# Fitting a helical minibinder to a sensor histidine kinase

How can a small protein grip a surface that is part oily and part polar? Covering hydrophobic side chains is generally favorable, but covering polar ones takes away their water, a cost that new hydrogen bonds may not repay. That is the problem posed by this site, a stretch of strands and loops on a sensor histidine kinase from Pseudomonadota.

Target sequence, possibly a single domain: ILTRSDPASADQMLGNLITYLRHSLPKTEDSPSTIGVELERTRAYLDIMKIRMGSRLQVQIEVPDYLKPVLFPSMMLQTLVENAIKHGLEPQTGGGTIWILARAHENNVALTVADDGRGFSVEGAGTGIGLRNVRERLRLAYGNTASFGIVANFPNGVAATINVPTTFIQGEHHA

Starting binder, with 63 residues and two helices: DEDEEEFEEFLEAQRENFEEQLEEMEKQGASEEELEAFKENWAIAFEDLLILFKLWLKKKRKR

Computed backbone of the complex, before any changes:
């Protein structure tokens, strides 16, 4: 579908897809990851979606560099972003904006994916299955020291937050 | 200013929803650990909503 518009754009799409697939293989969902690694995986996905949606998708990322080496579960950021696009923005005329925020709070880091899309009222927020898996994976990996919440955004949309203890990957002392 | 008043009304509605959900969890016999996790999520969410509102105002003002 994208091969008709611009060969350079098609090459970019293919490169982004290959990068996304390589990070998805081998699948070790239980392997530790970091906020930085997950953000780069998510950027590759978002670049693909930007080609597909054009100006209908805007992305703002506010993740401080010093938080990027913090340990973070694999594929959870990706899951939240996919949900925001598929359920929030793609159904909305004109699309919208996704925000990805990370902030430190005492001994934890909160990673939030928010959109200004359709929100809860149409498809029923938490169609359940994907987001229940997030809660279960967090409980298995962190017990009671991590949490996941999802709320309505203003004036519309959804904000979903994963809160985990701040643990830096060993060996991040090089610049 | 009018956006700030609408946001404050929004936040109050979200707080009321949180309290209703918490009460329902208590009726269903949620553990103390489950209740504390839920409260922590809402504290984080309210902070997030403030940050998101400021970003939304900044985007709206650019028009």

All structures and mutation effects here are inferred from computer predictions, not measured. Each variant mutates the binder and is compared with the template, the best design up to that point.

## Variant 1

Q: Phe10, on binder helix 1, packs against target Ala152, Asn153 and Phe154, while Leu55, on helix 2, rests on target Trp99. Is weaker binding predicted with Phe10 to Leu and Leu55 to Arg?

A: Yes, far weaker binding is predicted, and the template stays. The binder cannot be placed reliably, so its new contacts are unknown. Losing an aromatic ring or putting a charge on a hydrophobic patch could each be responsible.

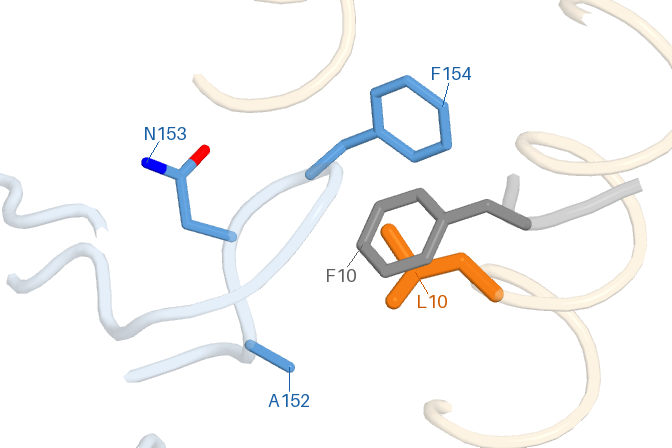
Phe10 to Leu near target Ala152, Asn153 and Phe154, with the old side chain gray, the new one orange and target residues blue. In every panel, a dashed line is a polar contact in that particular model; the text goes by what most predictions agree on, which may be fewer bonds.

## Variant 2

Q: Gln14 grazes target Ala152, and Leu49 lies against target Val151. What do Gln14 to Met and Leu49 to Met do to the interaction?

A: Nothing notable is predicted, so the template stands. Met14 now packs on Val151, while Met49 only brushes it and its neighbors. One hydrophobic contact may replace the other.

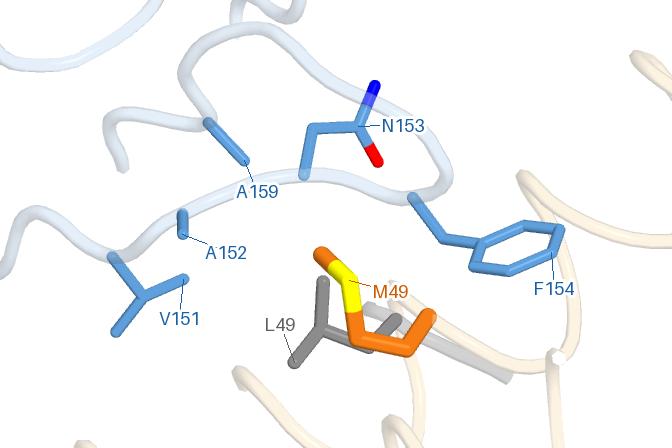
Leu49 to Met near target Val151, Ala152, Asn153, Phe154 and Ala159.

## Variant 3

Q: Phe10 covers target Ala152 through Phe154, and Lys59 hydrogen-bonds to target Thr97. Should I worry that Phe10 to Val with Lys59 to Ser might wreck binding?

A: Yes, binding is predicted to worsen sharply, and both are dropped. Val10 reaches only Phe154 and Ser59 just grazes target Gln60, although binder Gln14 gains a hydrogen bond to the Ala152 backbone. Both setbacks so far shrink residue 10, suggesting that its bulk matters.

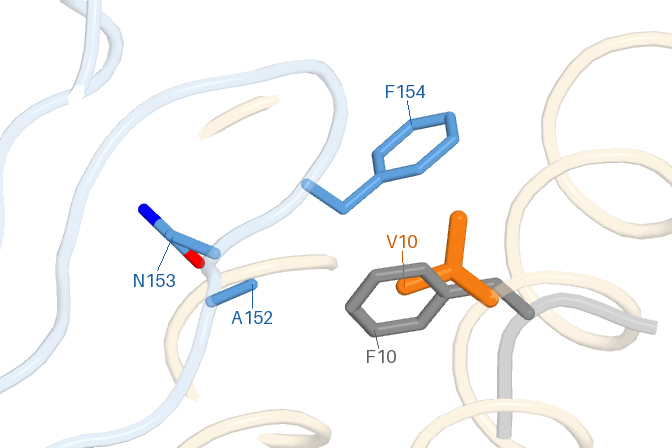
Phe10 to Val near target Ala152, Asn153 and Phe154.

## Variant 4

Q: Asn41 hydrogen-bonds to target Ser147. Asp48 forms a salt bridge with target Arg103 and hydrogen bonds with target Thr112 and Thr161. Is my colleague right that Asn41 to Asp with Asp48 to Ala is predicted to bind more poorly?

A: No, predicted binding is comparable, and the template remains. Asp41 only skims Ser147, Ala48 keeps just the packing on Thr112, and binder Glu33 loses its hydrogen bond to target Asn144. The lost bonds may do little more than repay the cost of removing water.

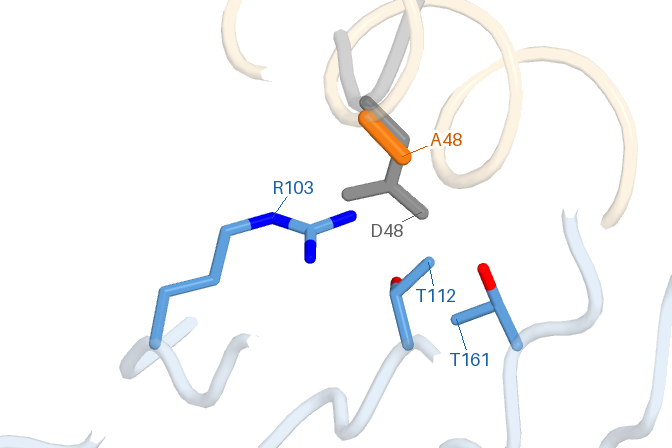
Asp48 to Ala near target Arg103, Thr112 and Thr161.

## Variant 5

Q: On helix 2, Ala37 has no steady partner and Ala45 sits against target Val151. Would one expect Ala37 to Arg with Ala45 to Asp to bind less well?

A: No, one would expect better binding, and this becomes the template. Arg37 reaches target Asn144, and Asp45 still packs on Val151. The long arginine plausibly extends the interface, but either mutation could supply the gain.

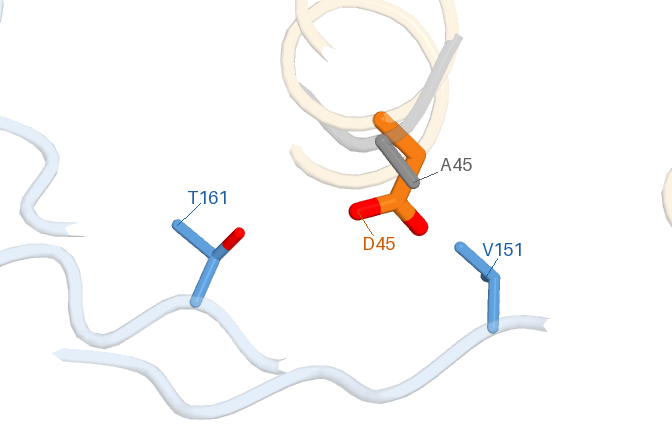
Ala45 to Asp near target Val151 and Thr161.

## Variant 6

Q: Gln21 makes no lasting target contact, whereas Trp56 packs on target Phe154 and Pro155. How do Gln21 to Thr and Trp56 to Met affect the interaction?

A: They are predicted to loosen it, and neither is kept. Thr21 also lacks a partner. Met56 holds Phe154 but loses Pro155, while binder Lys59 gains a hydrogen bond to target Gln58. A broad ring probably covers this loop better than a thin chain.

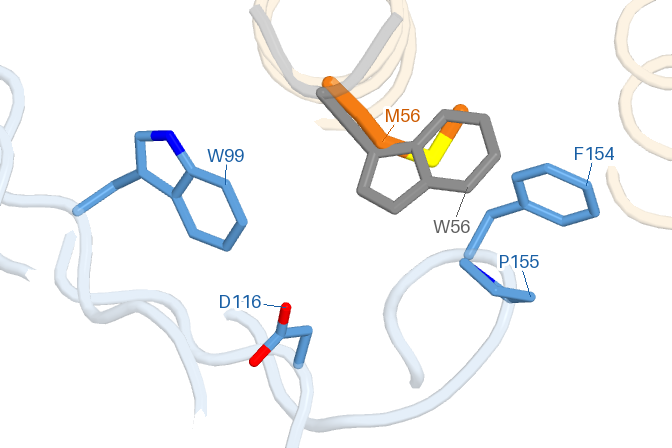
Trp56 to Met near target Trp99, Asp116, Phe154 and Pro155.

## Variant 7

Q: Asn41 bonds to target Ser147, and Glu47 forms a salt bridge with target Arg103. Is there cause for worry in Asn41 to Asp with Glu47 to Asp?

A: No, the pair seems to leave predicted binding alone, and the template stays. Asp41 keeps the hydrogen bond, but the shorter Asp47 hardly reaches Arg103 or target His105. This salt bridge appears dispensable here.

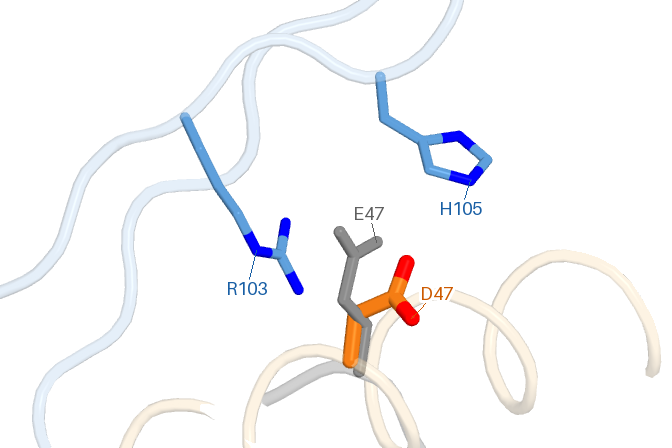
Glu47 to Asp near target Arg103 and His105.

## Variant 8

Q: Phe7 leans on target Phe154. Ile44 packs on target His105 and Asn163, and its backbone hydrogen-bonds to target Arg103. Are Phe7 to Met and Ile44 to Thr predicted to weaken binding, as my colleague thinks?

A: Yes, greatly, according to the prediction, and both are discarded. Met7 still meets Phe154, while Thr44 keeps the backbone bond but loses the packing. Either that lost packing or the missing ring at position 7 could account for the drop.

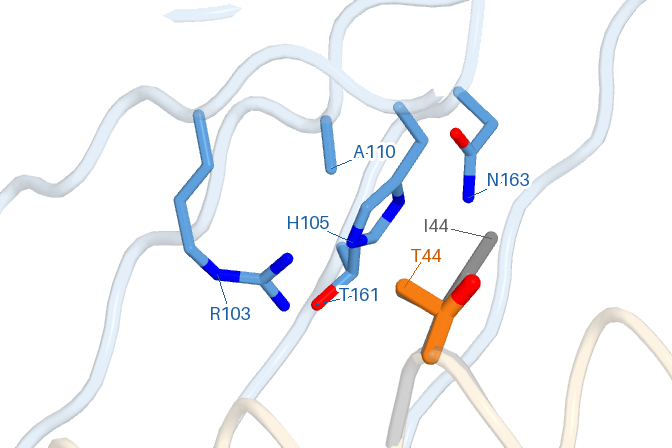
Ile44 to Thr near target Arg103, His105, Ala110, Thr161 and Asn163.

## Variant 9

Q: Asp48 bonds to target Arg103, Thr112 and Thr161, and Lys59 to target Thr97. Would one expect poorer binding from Asp48 to Ala with Lys59 to Arg?

A: No, better binding is predicted, and both join Arg37 and Asp45 in the template. Ala48 touches the old partners only lightly, Arg59 grazes target Gln58, Gln60 and Thr97, and binder Glu47 gains a hydrogen bond to target His105. Removing a confined charge near Asp45 and Glu47 may help. That could explain why Ala48 brings no gain in variant 4, which lacks Asp45, though Arg59 may also contribute.

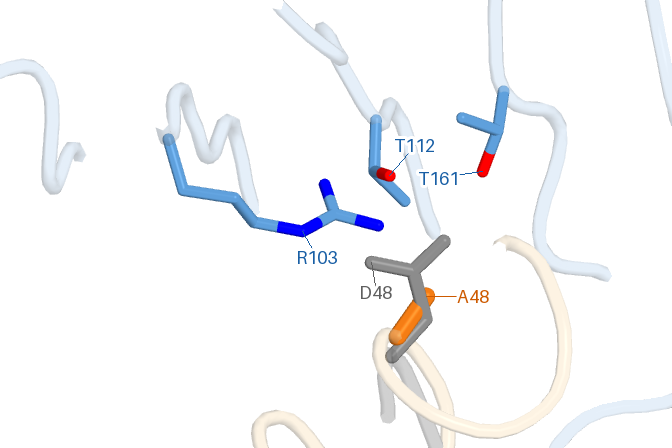
Asp48 to Ala near target Arg103, Thr112 and Thr161.

## Variant 10

Q: Phe7 packs on target Phe154, and Arg59 brushes target Gln58, Gln60 and Thr97. What happens with Phe7 to Asn and Arg59 to Gln?

A: The modelled interaction loosens greatly, so the template stands. Asn7 has no steady contact, and Gln59 only grazes Gln60. Binder Ala48 settles on target Thr112, but binder Glu6 loses Phe154 and Phe10 loses target Ala152 and Asn153. Phe7 may hold helix 1 against this loop.

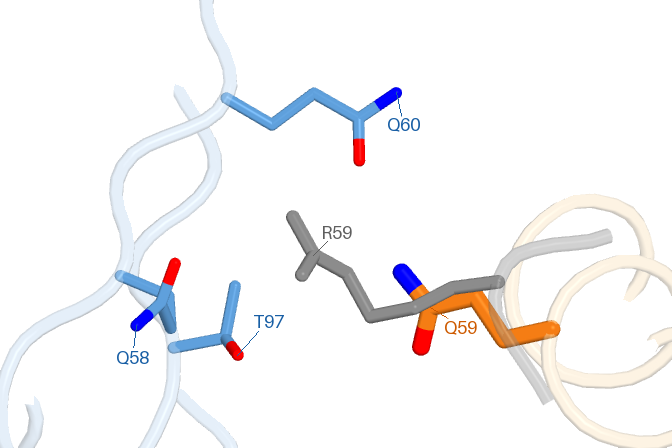
Arg59 to Gln near target Gln58, Gln60 and Thr97.

## Variant 11

Q: Asn41 bonds to target Ser147, and Ile51 rests on target Leu101. Should I fear for binding with Asn41 to Asp and Ile51 to Val?

A: No, little change is predicted, and neither is adopted. Both contacts persist, though binder Ile44 loses its backbone bond to target Arg103. Valine seems large enough to reach Leu101.

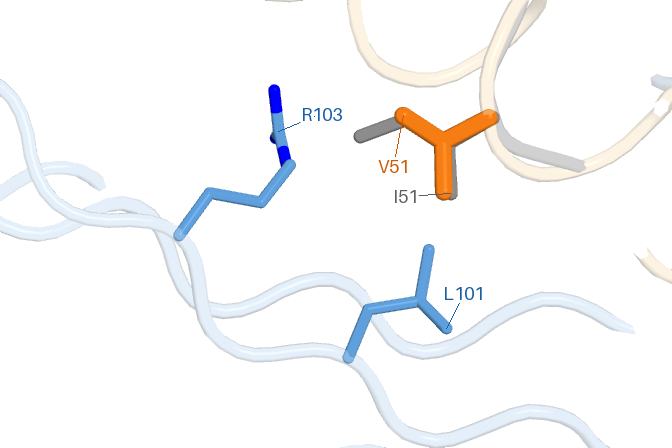
Ile51 to Val near target Leu101 and Arg103.

## Variant 12

Q: Ile51 packs on target Leu101, while the binder's terminal Arg63 has no steady partner. Is it true that Ile51 to Val with Arg63 to Gln is expected to bind more poorly?

A: No, computed binding is comparable, and the template remains. Val51 keeps the contact and Gln63 makes no lasting one, again suggesting that position 51 can spare a carbon.

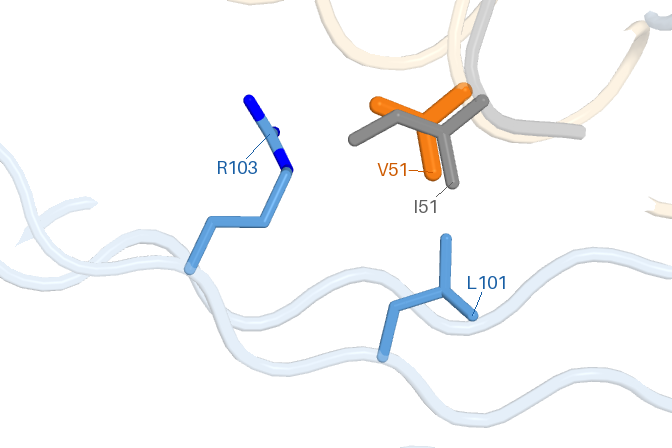
Ile51 to Val beside target Leu101 and Arg103.

## Variant 13

Q: Phe7 meets target Phe154, and Ile44 packs on target Asn163 with its backbone bonded to target Arg103. Is weaker binding expected from Phe7 to Tyr and Ile44 to Leu?

A: Yes, much weaker binding is expected, and both are dropped. Leu44 packs on Asn163 and target His105 without the backbone bond, and binder Ala48 meets target Thr112. Tyr7 has no steady contact, and binder Glu6 and Phe10 lose the same partners as in variant 10. That repetition points toward position 7, where even an added hydroxyl may be unwelcome, though Leu44 is not cleared.

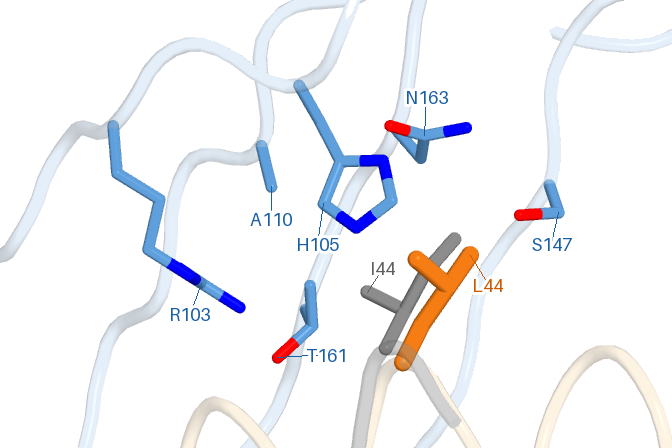
Ile44 to Leu near target Arg103, His105 and Asn163.

## Variant 14

Q: Glu6 lies against target Phe154, and Asp45 against target Val151. What do Glu6 to Lys and Asp45 to Glu do to the interaction?

A: It is predicted to hold, and the template stays. Lys6 still packs on Phe154, perhaps because its carbon chain matters more than its charge. Glu45 keeps Val151, adds target Gly149, and hydrogen-bonds to target Thr161 and the target Ile150 backbone, while binder Ala48 meets target Thr112. More contacts need not mean a better design.

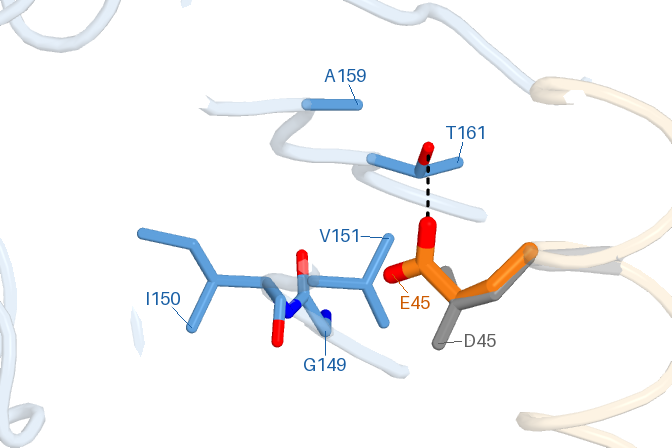
Asp45 to Glu near target Gly149, Ile150, Val151 and Thr161.

## Variant 15

Q: Ile44 contacts target Arg103 and Asn163, and Ile51 contacts target Leu101. Might Ile44 to Pro with Ile51 to Val wreck binding?

A: Binding is predicted to worsen, and neither is kept. The contacts survive, with Pro44 adding target His105 and binder Ala48 meeting target Thr112, so they do not explain the decline. Since Val51 is tolerated in variants 11 and 12, the likelier cause is proline straining helix 2.

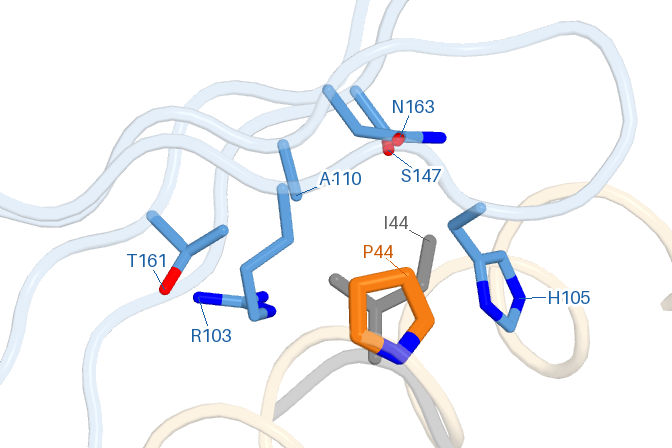
Ile44 to Pro near target Arg103, His105 and Asn163.

## Variant 16

Q: Phe38 has no steady target contact, and Asp45 packs on target Val151. Is my colleague right to expect poorer binding from Phe38 to Ala with Asp45 to Glu?

A: No, predicted binding is similar, and the template stands. Ala38 likewise lacks a partner, and binder Ile44 picks up target His105. Glu45 packs on Val151 and target Gly149 without the hydrogen bonds of variant 14, suggesting that they matter little.

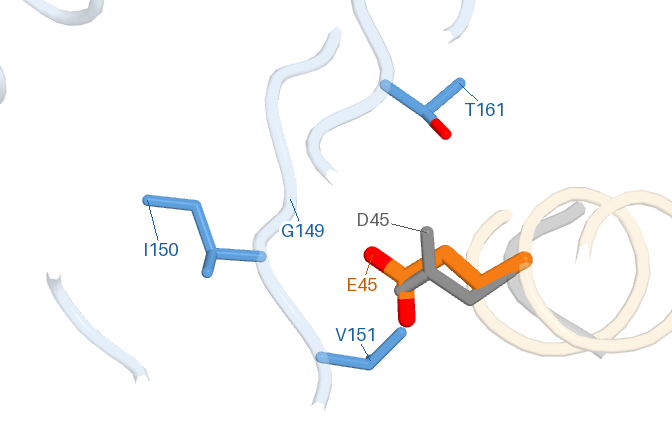
Asp45 to Glu near target Gly149, Ile150, Val151 and Thr161.

## Variant 17

Q: Arg37 packs on target Asn144, and Ala48 lightly touches target Arg103, Thr112 and Thr161. Would one anticipate a drop in predicted binding from Arg37 to Leu with Ala48 to Asp?

A: Yes, weaker binding is predicted, and both are discarded. Leu37 shifts to target Ser147, and Asp48 regains its salt bridge and hydrogen bonds. Binder Ile44 and Ile51 gain packing, but Glu47 loses its bond to target His105. This fits a preference for uncharged Ala48, although losing Arg37 could equally explain it.

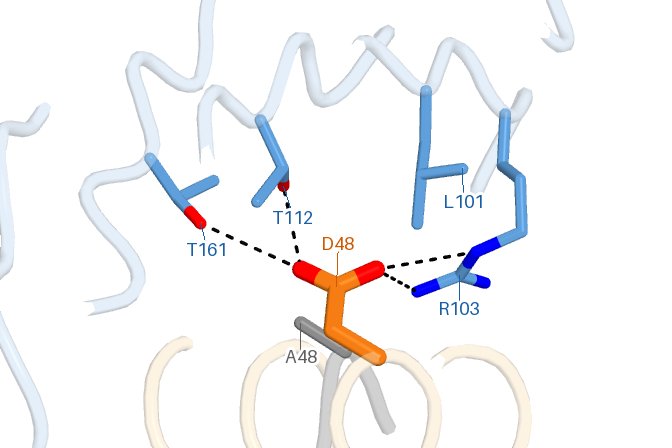
Ala48 to Asp near target Leu101, Arg103, Thr112 and Thr161.

## Variant 18

Q: Asp3 grazes target Phe154, and Leu52 nestles among target Trp99, Leu101 and Ala114. How do Asp3 to Ala and Leu52 to Met affect the interaction?

A: They loosen it greatly in the prediction, so the template remains. Both positions keep their partners, leaving the drop unexplained by contacts. Branched leucine may fit this patch better than flexible methionine, but a role for Ala3 cannot be excluded.

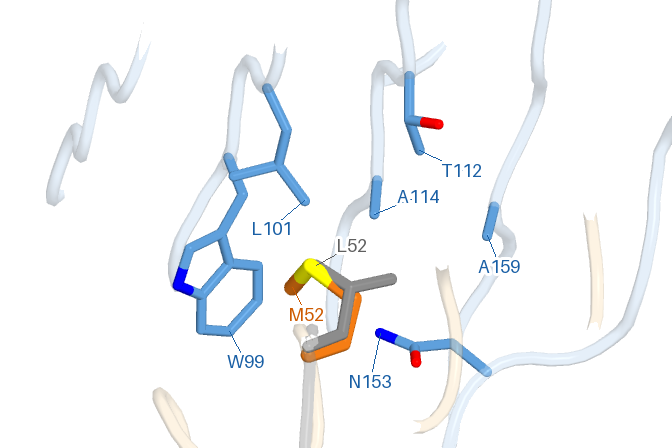
Leu52 to Met near target Trp99, Leu101 and Ala114.

## Variant 19

Q: Phe7 packs on target Phe154, and Phe10 on target Ala152 through Phe154. Should I worry about Phe7 to Val with Phe10 to Trp?

A: Yes, binding is predicted to worsen, and neither is adopted. Val7 and Trp10 keep the same partners, and binder Ala48 meets target Thr112. The contacts offer no explanation, though the loop may be sensitive to side-chain shape.

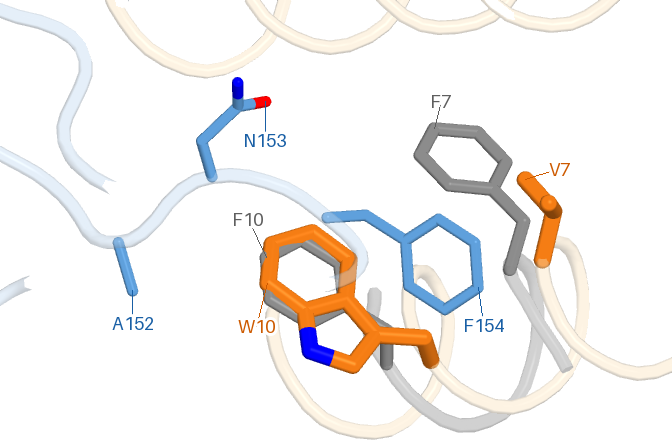
Phe7 to Val and Phe10 to Trp near target Ala152, Asn153 and Phe154.

## The resulting design

The best design is variant 9, which carries Ala37 to Arg, Ala45 to Asp, Asp48 to Ala and Lys59 to Arg. It is predicted to bind better than the starting binder, with a confidently modelled interface.

Final sequence: DEDEEEFEEFLEAQRENFEEQLEEMEKQGASEEELERFKENWAIDFEALLILFKLWLKRKRKR

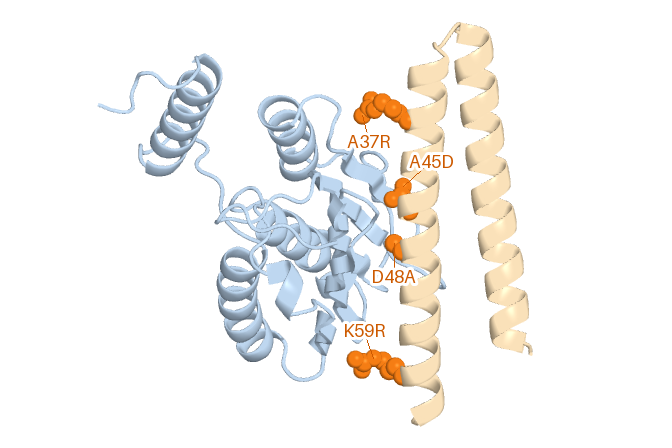
The whole final complex, with the target pale blue, the binder pale orange and side chains that differ from the start as orange spheres.

## What this target wants from a binder

The predictions favor aromatic cover for the loop around target Phe154, supplied by binder Phe7, Phe10, Phe53 and Trp56. On the strands, they favor hydrophobic side chains: Leu52 against target Trp99, Leu101 and Ala114, Leu55 against Trp99, Ile or Val at binder position 51 against Leu101, and Ile44 against target Asn163. Every variant altering binder position 7, 10, 44, 52, 55 or 56 fares worse, although paired mutations leave individual blame uncertain.

In the polar parts of the site, the favored binder combination is Arg37 reaching target Asn144, Asp or Glu at position 45, a small uncharged Ala48, and Arg59. Binder positions 6, 41 and 47 tolerate the changes tried.

The predictions argue against shrinking the contacting aromatic residues or making them more polar, placing proline at position 44, and assuming that similar hydrophobic side chains are interchangeable. They favor preserving close packing over collecting hydrogen bonds and salt bridges.